Designing a minibinder for a bacterial FeS cluster biogenesis domain-containing protein

Target sequence: MIEVTETAAQAVMTSAASNECEGMALRIAARREADSGIQYQMGFDDPREGDAAFESNGVTVVVDPLSRPLLNGLVLDFGELEGVVQFVFINPNDSQG

Starting binder sequence: NKNHPKRKVKIKQLDDKDEDKGGMFNLLVTIDDDGEDVELEVQLSVDPDEKIVWVLIFVKEKTKKTEEYGEDIVDVLEKKYPGYEFRVTLFPVN

This is the structural model for those sequences.
Amino acid sequence: MIEVTETAAQAVMTSAASNECEGMALRIAARREADSGIQYQMGFDDPREGDAAFESNGVTVVVDPLSRPLLNGLVLDFGELEGVVQFVFINPNDSQG
Amino acid sequence: NKNHPKRKVKIKQLDDKDEDKGGMFNLLVTIDDDGEDVELEVQLSVDPDEKIVWVLIFVKEKTKKTEEYGEDIVDVLEKKYPGYEFRVTLFPVN
Repeated sequence: MIEVTETAAQAVMTSAASNECEGMALRIAARREADSGIQYQMGFDDPREGDAAFESNGVTVVVDPLSRPLLNGLVLDFGELEGVVQFVFINPNDSQG
Repeated sequence: NKNHPKRKVKIKQLDDKDEDKGGMFNLLVTIDDDGEDVELEVQLSVDPDEKIVWVLIFVKEKTKKTEEYGEDIVDVLEKKYPGYEFRVTLFPVN
């Protein structure tokens, strides 16, 4: 299960409306790195065959089959981290790398 | 639609990740707009398998000027990611 916080969902939905991406899902992808960390990717994309879909706070997230086991329990947040505005991936499956 | 003035763009990666491997990277972008330095916070999302770069630009407001900044940023990034599809998304934040 993937959670998108209310703050992240608001940022995503506002951006989708402003950028004419309202019909698209939010893709989140993950790949295991050699050092046991997890590499993330995100962006607006169309659903693809084989994707799992999750809905949280009005956002539809799509995840490819390879990413799904790495993202179980992920929380996507949005805010300032160390003074930098960004999307933040809070993932119980992630070592700090 | 390169009719706007070319601007100097400086990109500083704020994390120490290897940007050649794909993933997400935090950038501080400085654009020289007629002698004024404009700083933009950008999150870059790179998919080497699909050859897509998502450019997430955090702005106060989507305007013609901030769209031009997006184009200026892509012009620089295209040199690093040749053959990639760039998808620019402006994230209005207050």

Every structure and outcome described here comes from computational prediction, not measurement.

What happens in design 1, with tryptophan in place of the binder's Met24 and tyrosine in place of Pro92? Met24 pairs its backbone with the target's Tyr40 and lies against Tyr40, Gln41, Met42 and Phe89; Pro92 touches the target's Thr14.

Result: The calculation disfavors it. Tyr92 adds a hydrogen bond to the target's Ser18, but Trp24 loses Gln41, and contacts with the target's Val84 and Gln86 disappear elsewhere. A rigid indole may fit less well than flexible methionine.

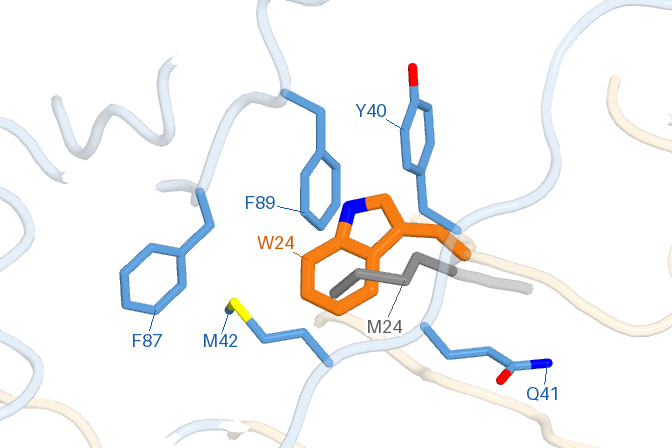
Tryptophan in place of Met24 near the target's Tyr40, Met42 and Phe89, with the old side chain gray, the new one orange and target residues blue. The close-ups each come from a single predicted structure, whose polar contacts are dashed; the text goes by what most predictions agree on, which may be fewer bonds.

How does design 2 fare, with aspartate in place of Leu56, tyrosine in place of both Phe58 and Phe91, and valine in place of Thr89? Leu56, Phe58 and Phe91 all meet the target's Phe87, while Thr89 touches its Asn19 and Phe44.

Result: It is strongly disfavored, and no reliable complex emerges. A charge and two hydroxyls around a hydrophobic patch are a plausible cause.

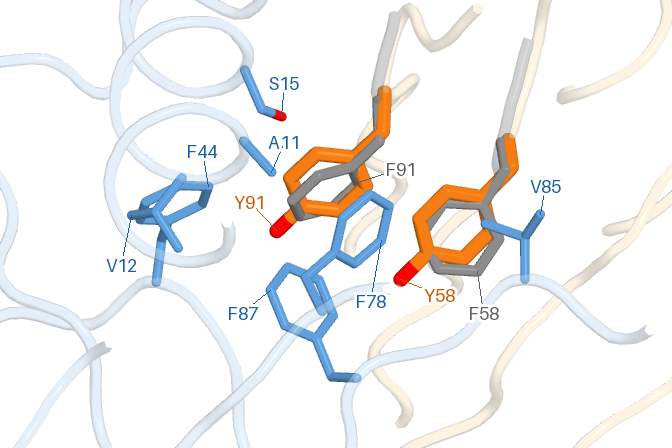
Tyrosines in place of Phe58 and Phe91, laid onto the earlier pose near the target's Phe44, Phe78 and Phe87.

What of design 3, with asparagine in place of Gly23, alanine in place of Glu41, methionine in place of Asp47 and isoleucine in place of Pro48? Glu41 hydrogen-bonds to the target's Val85 backbone. Asp47 rests on the target's Gln41, which Gly23 and Pro48 only graze.

Result: The calculation strongly disfavors this set and cannot place the binder with confidence. Alanine cannot make the side-chain hydrogen bond, and losing glycine and proline may reshape two loops.

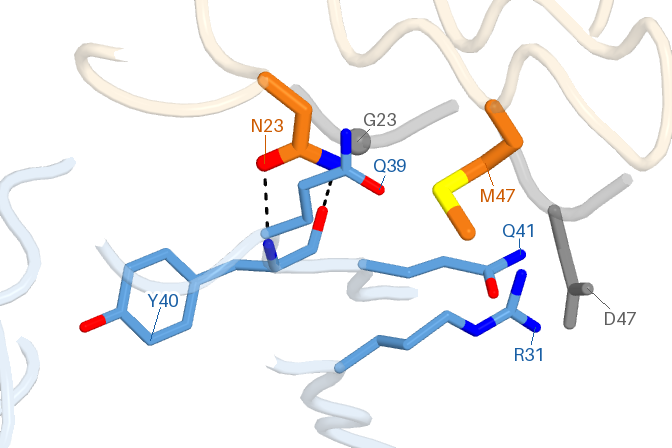
Asparagine in place of Gly23 and methionine in place of Asp47, near the target's Gln39, Tyr40 and Gln41.

Design 4 has threonine in place of Ser45 and asparagine in place of Arg87; what follows? Ser45 hydrogen-bonds to the target's Met42 backbone. Arg87 bonds to the target's Phe44 backbone and forms a salt bridge with its Asp45.

Result: This pair is heavily disfavored, leaving the docking uncertain. Asparagine lacks arginine's reach and charge, and threonine's extra methyl may crowd the target's strand.

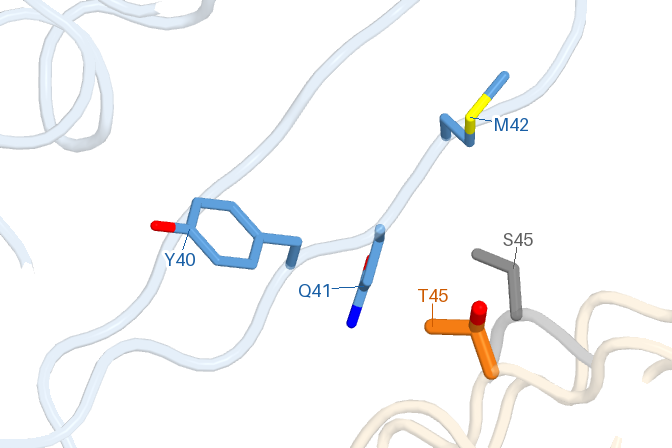
Threonine in place of Ser45, beside the target's Tyr40, Gln41 and Met42.

How does design 5 compare, with threonine in place of Lys21 and serine in place of Glu50? Both sit in binder loops, Lys21 brushing the target's Gln39 and Glu50 forming a salt bridge with its Arg48.

Result: The calculation is about indifferent, so the starting design remains the running best. Thr21 makes a backbone hydrogen bond to the target's Gln39, while Ser50 gives up the salt bridge. Either both changes matter little or they offset each other.

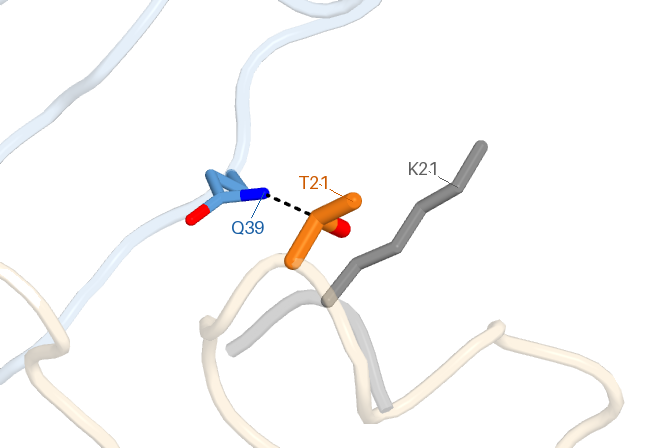
Threonine in place of Lys21, next to the target's Gln39.

What does design 6 do, with histidine in place of Met24 and leucine in place of Phe58? Met24 lies along the target's Tyr40 to Met42 and its Phe89; Phe58 covers the target's Phe78, Val85, Gln86 and Phe87.

Result: It is disfavored by the calculation. His24 keeps the backbone pairing but no longer nestles against the target's Tyr40 and Gln41, and Leu58 misses its Gln86 and Phe87. Both replacements seem to cover less of the surface.

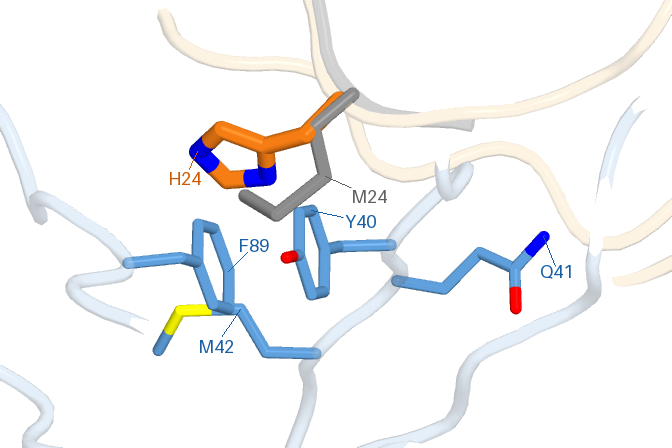
Histidine in place of Met24, among the target's Tyr40, Gln41, Met42 and Phe89.

And design 7, with glutamate in place of Met24 and tyrosine in place of Leu56? Met24's neighbors include the target's Met42 and Phe89, and Leu56 touches its Phe87.

Result: The calculation strongly disfavors it and finds no dependable binding arrangement. Glutamate probably brings a charge into greasy surroundings, and tyrosine may be too bulky for leucine's space.

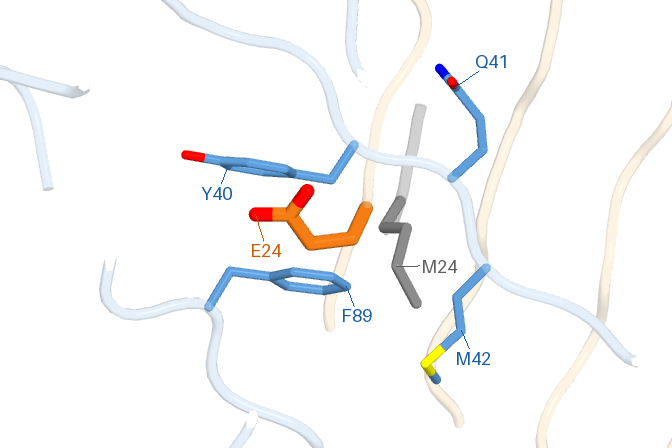
Glutamate in place of Met24, near the target's Tyr40, Met42 and Phe89.

What comes of design 8, with serine in place of Gly22 and asparagine in place of Glu41? Gly22's backbone bonds to the target's Gln39, and Glu41 touches the target's Val85 and bonds to its backbone.

Result: This design is favored and becomes the running best. Asn41 keeps the hydrogen bond and also meets the target's Val84, while Ser22 loses its bond to the target's Gln39. A short, neutral amide may suit the two valines better than a carboxylate, though asparagine is not tested alone.

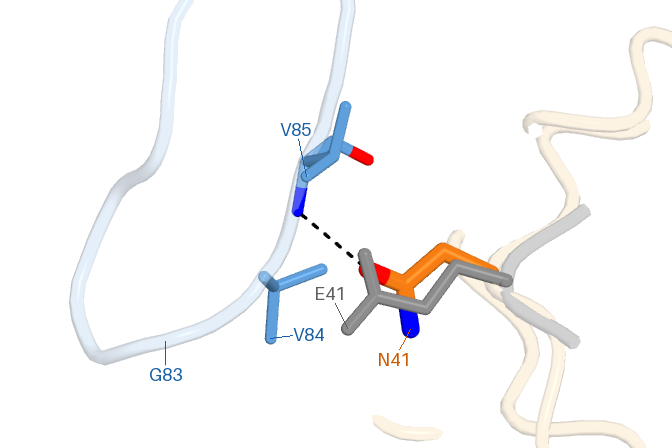
Asparagine in place of Glu41, beside the target's Gly83, Val84 and Val85.

Where does design 9 land, with glutamate in place of Asp20, glycine in place of Ser22, asparagine in place of Thr89 and leucine in place of Val93? Asp20 has no lasting target contact. Ser22 skims the target's Glu33 and Gln39, Thr89 touches its Phe44, and Val93 its Phe78.

Result: The calculation favors it, and all four replacements are carried forward. Gly22 restores the bond to the target's Gln39, Asn89 adds contact with its Asn19, and the longer Leu93 reaches its Val85 as well as Phe78. Glu20 stays clear. The gain may come from several small improvements in fit.

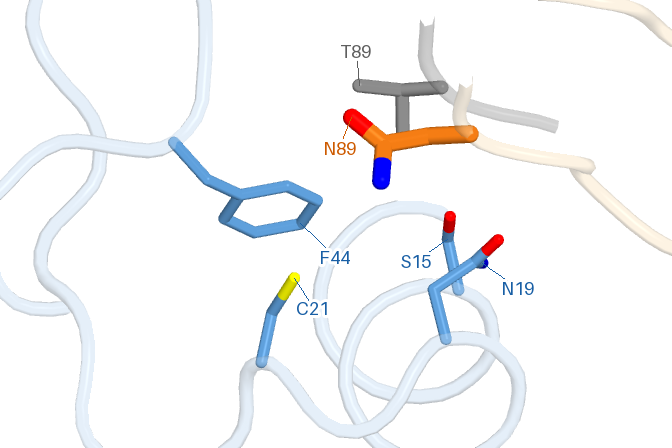
Asparagine in place of Thr89, near the target's Ser15, Asn19 and Phe44.

What is the effect in design 10 of proline in place of Lys60 and phenylalanine in place of Tyr81? Both are binder loop residues without steady target contact.

Result: The pair is favored by the calculation and joins the running best. Neither new residue engages the target, so contacts do not explain the gain; an effect on the binder's own fold is possible.

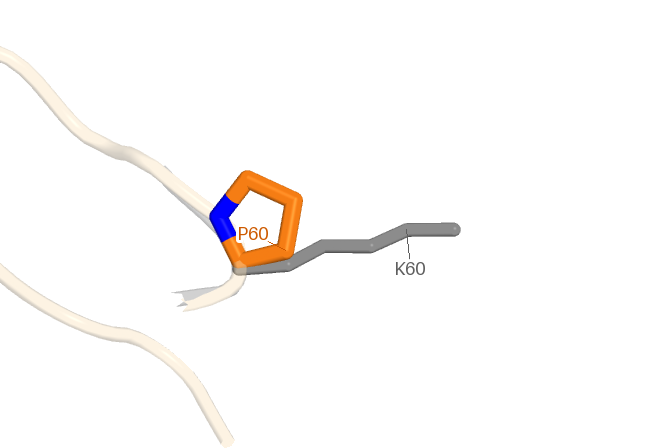
Proline in place of Lys60, with no target residue close enough to be drawn.

How does design 11 do, with serine in place of Trp54 and tyrosine in place of Phe58? Trp54 spreads over the target's Met42, Gly43 and Asp45 and bonds to its Phe44 backbone. Phe58 sits against the target's Phe78 and Val85 to Phe87.

Result: It is sharply disfavored, with no trustworthy complex predicted. Serine cannot cover the indole's broad footprint, and Tyr58, also present in design 2, may bury an unpartnered hydroxyl.

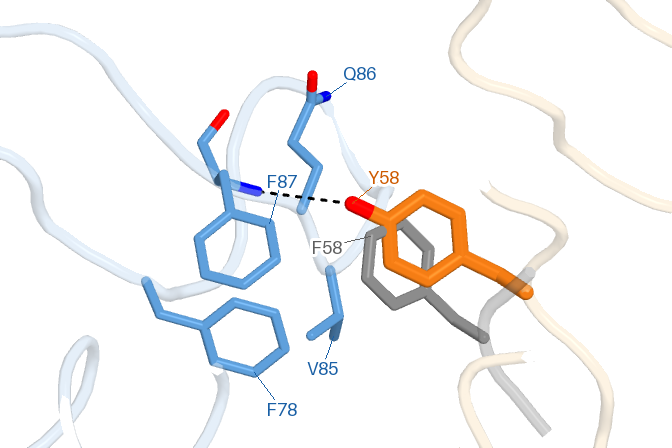
Tyrosine in place of Phe58, among the target's Phe78, Val85, Gln86 and Phe87.

What about design 12, with asparagine in place of Phe58 and proline in place of Leu90? Phe58 contacts the target's Phe78 and Val85 to Phe87, and Leu90's backbone bonds to the target's Ser15 and Asn19.

Result: The calculation strongly disfavors it. Asn58 bonds to the target's Val85 backbone but loses Gln86 and Phe87, and the binder's Asn41 lets go of Val85. Pro90 loses the bond to the target's Asn19, probably because proline has no backbone NH.

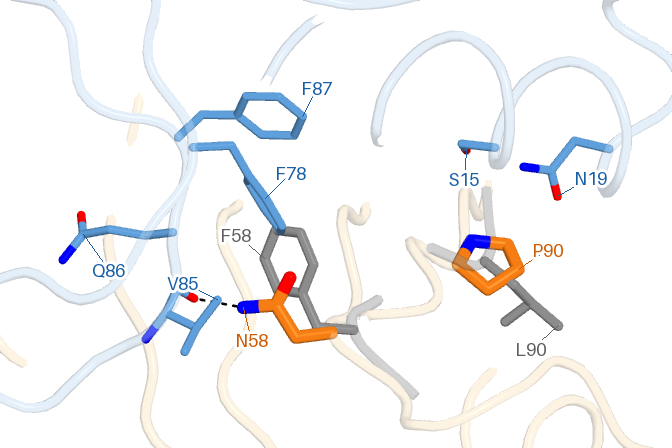
Asparagine in place of Phe58 and proline in place of Leu90, with the target's Ser15, Asn19, Val85 and Phe87.

Design 13 puts phenylalanine in place of both Leu56 and Leu90; how does it compare? Leu56 now touches the target's Met42 and Phe87, while Leu90 binds its Ser15 and Asn19 through the backbone.

Result: This is strongly disfavored. Phe90 keeps both bonds, but Phe56 loses the target's Phe87, and the binder's Asn41 parts from the target's Val84 and Val85. The added bulk may shift the binder's sheet.

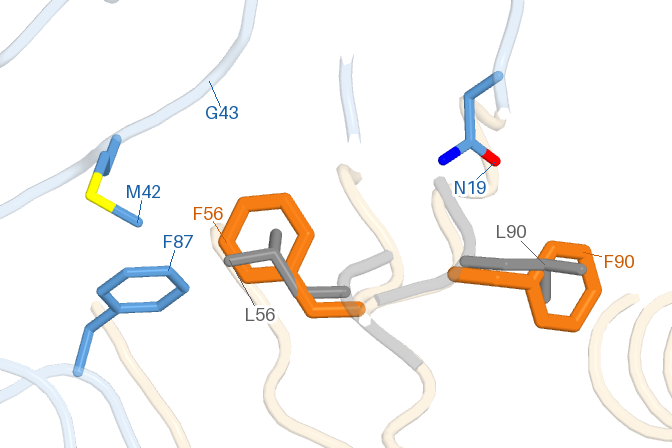
Phenylalanines in place of Leu56 and Leu90, near the target's Asn19, Met42 and Phe87.

What happens in design 14, with phenylalanine in place of Leu90 and valine in place of Pro92? Both face a target helix, Leu90 bonding to Ser15 and Asn19, and Pro92 resting on Thr14 and Ser18.

Result: The calculation disfavors it by a wide margin. Phe90 keeps its bonds, Val92 makes no steady contact, and the binder's Asn41 again loses both target valines. That repeated loss casts suspicion on Phe90, without isolating it.

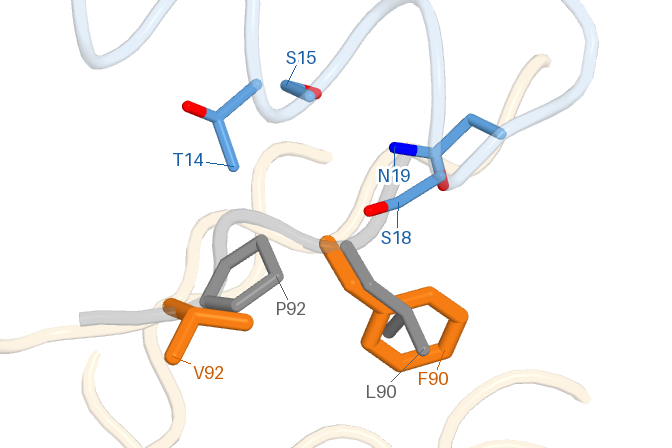
Phenylalanine in place of Leu90 and valine in place of Pro92, along the target's Thr14, Ser15, Ser18 and Asn19.

How does design 15 fare, with tryptophan in place of Phe91 and tyrosine in place of Pro92? Phe91 sits among the target's Ala11, Ser15 and Phe87, and Pro92 against its Thr14 and Ser18.

Result: It is strongly disfavored by the calculation. Trp91 additionally reaches the target's Val12 and Phe44, and Tyr92 bonds to its Ser18, but the binder loses its contact with the target's Val84 and hydrogen bonds to Val85 and Gln86. Larger rings may gain locally while prying another region loose.

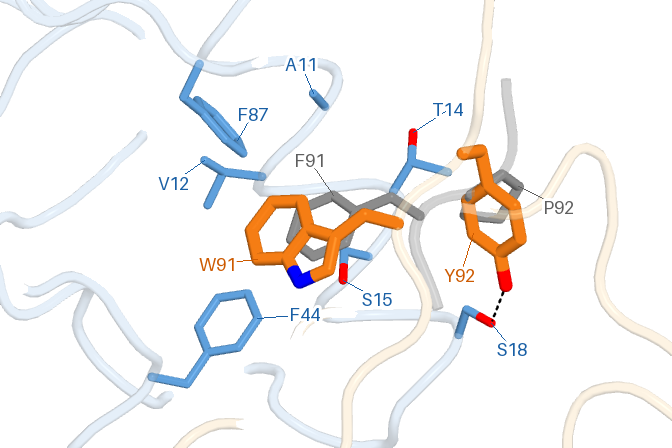
Tryptophan in place of Phe91 and tyrosine in place of Pro92, near the target's Ala11, Ser15, Ser18 and Phe87.

What of design 16, with asparagine in place of Gly23, glutamine in place of Asn41, threonine in place of Asp47 and phenylalanine in place of Leu90? Gly23 and Asp47 lie by the target's Gln41, Asn41 holds its Val84 and Val85, and Leu90 bonds to its Ser15 and Asn19.

Result: The calculation strongly disfavors it and settles on no convincing placement. Asn23 and Phe90 both appear in earlier disfavored designs, but the cause cannot be assigned to one replacement.

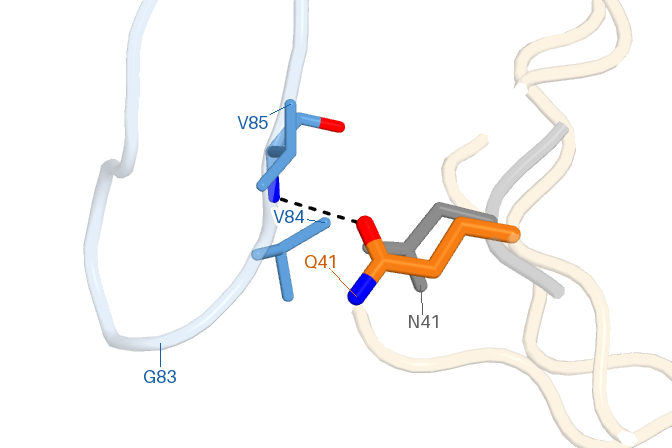
Glutamine in place of Asn41, beside the target's Gly83, Val84 and Val85.

The overall best is design 10, strongly favored over the start and with a confidently predicted interface. It carries Glu20, Asn41, Pro60, Phe81, Asn89 and Leu93.

Final binder sequence: NKNHPKRKVKIKQLDDKDEEKGGMFNLLVTIDDDGEDVELNVQLSVDPDEKIVWVLIFVPEKTKKTEEYGEDIVDVLEKKFPGYEFRVNLFPLN

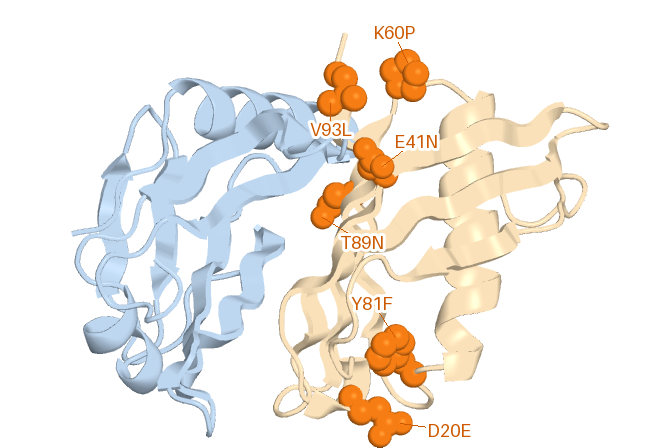
The final complex, with the target pale blue, the binder pale orange and side chains that differ from the start as orange spheres.

What does this target want from a binder? Since replacements always come in groups, each preference is an inference. The predictions favor a hydrophobic center: binder Leu56, Phe58 and Phe91 around the target's Phe87, Trp54 over its Met42 and Gly43, and a flexible Met24 whose backbone pairs with its Tyr40.

Around that center, they favor polar side chains that bond to the target's backbone, with binder Asn41 at Val85, Gln43 at Phe87 and Ser45 at Met42, plus a positive Arg87 opposite the target's Asp45. Binder Asn89, Leu90 and Pro92 fit along the target's helix, and Leu93 reaches its Phe78 and Val85.

The predictions disfavor designs that put charged or polar groups in the center, shrink Trp54 or Phe58, replace Gly23 with asparagine, or add larger rings at binder positions 24, 56 and 90 to 92, even when those rings make new contacts.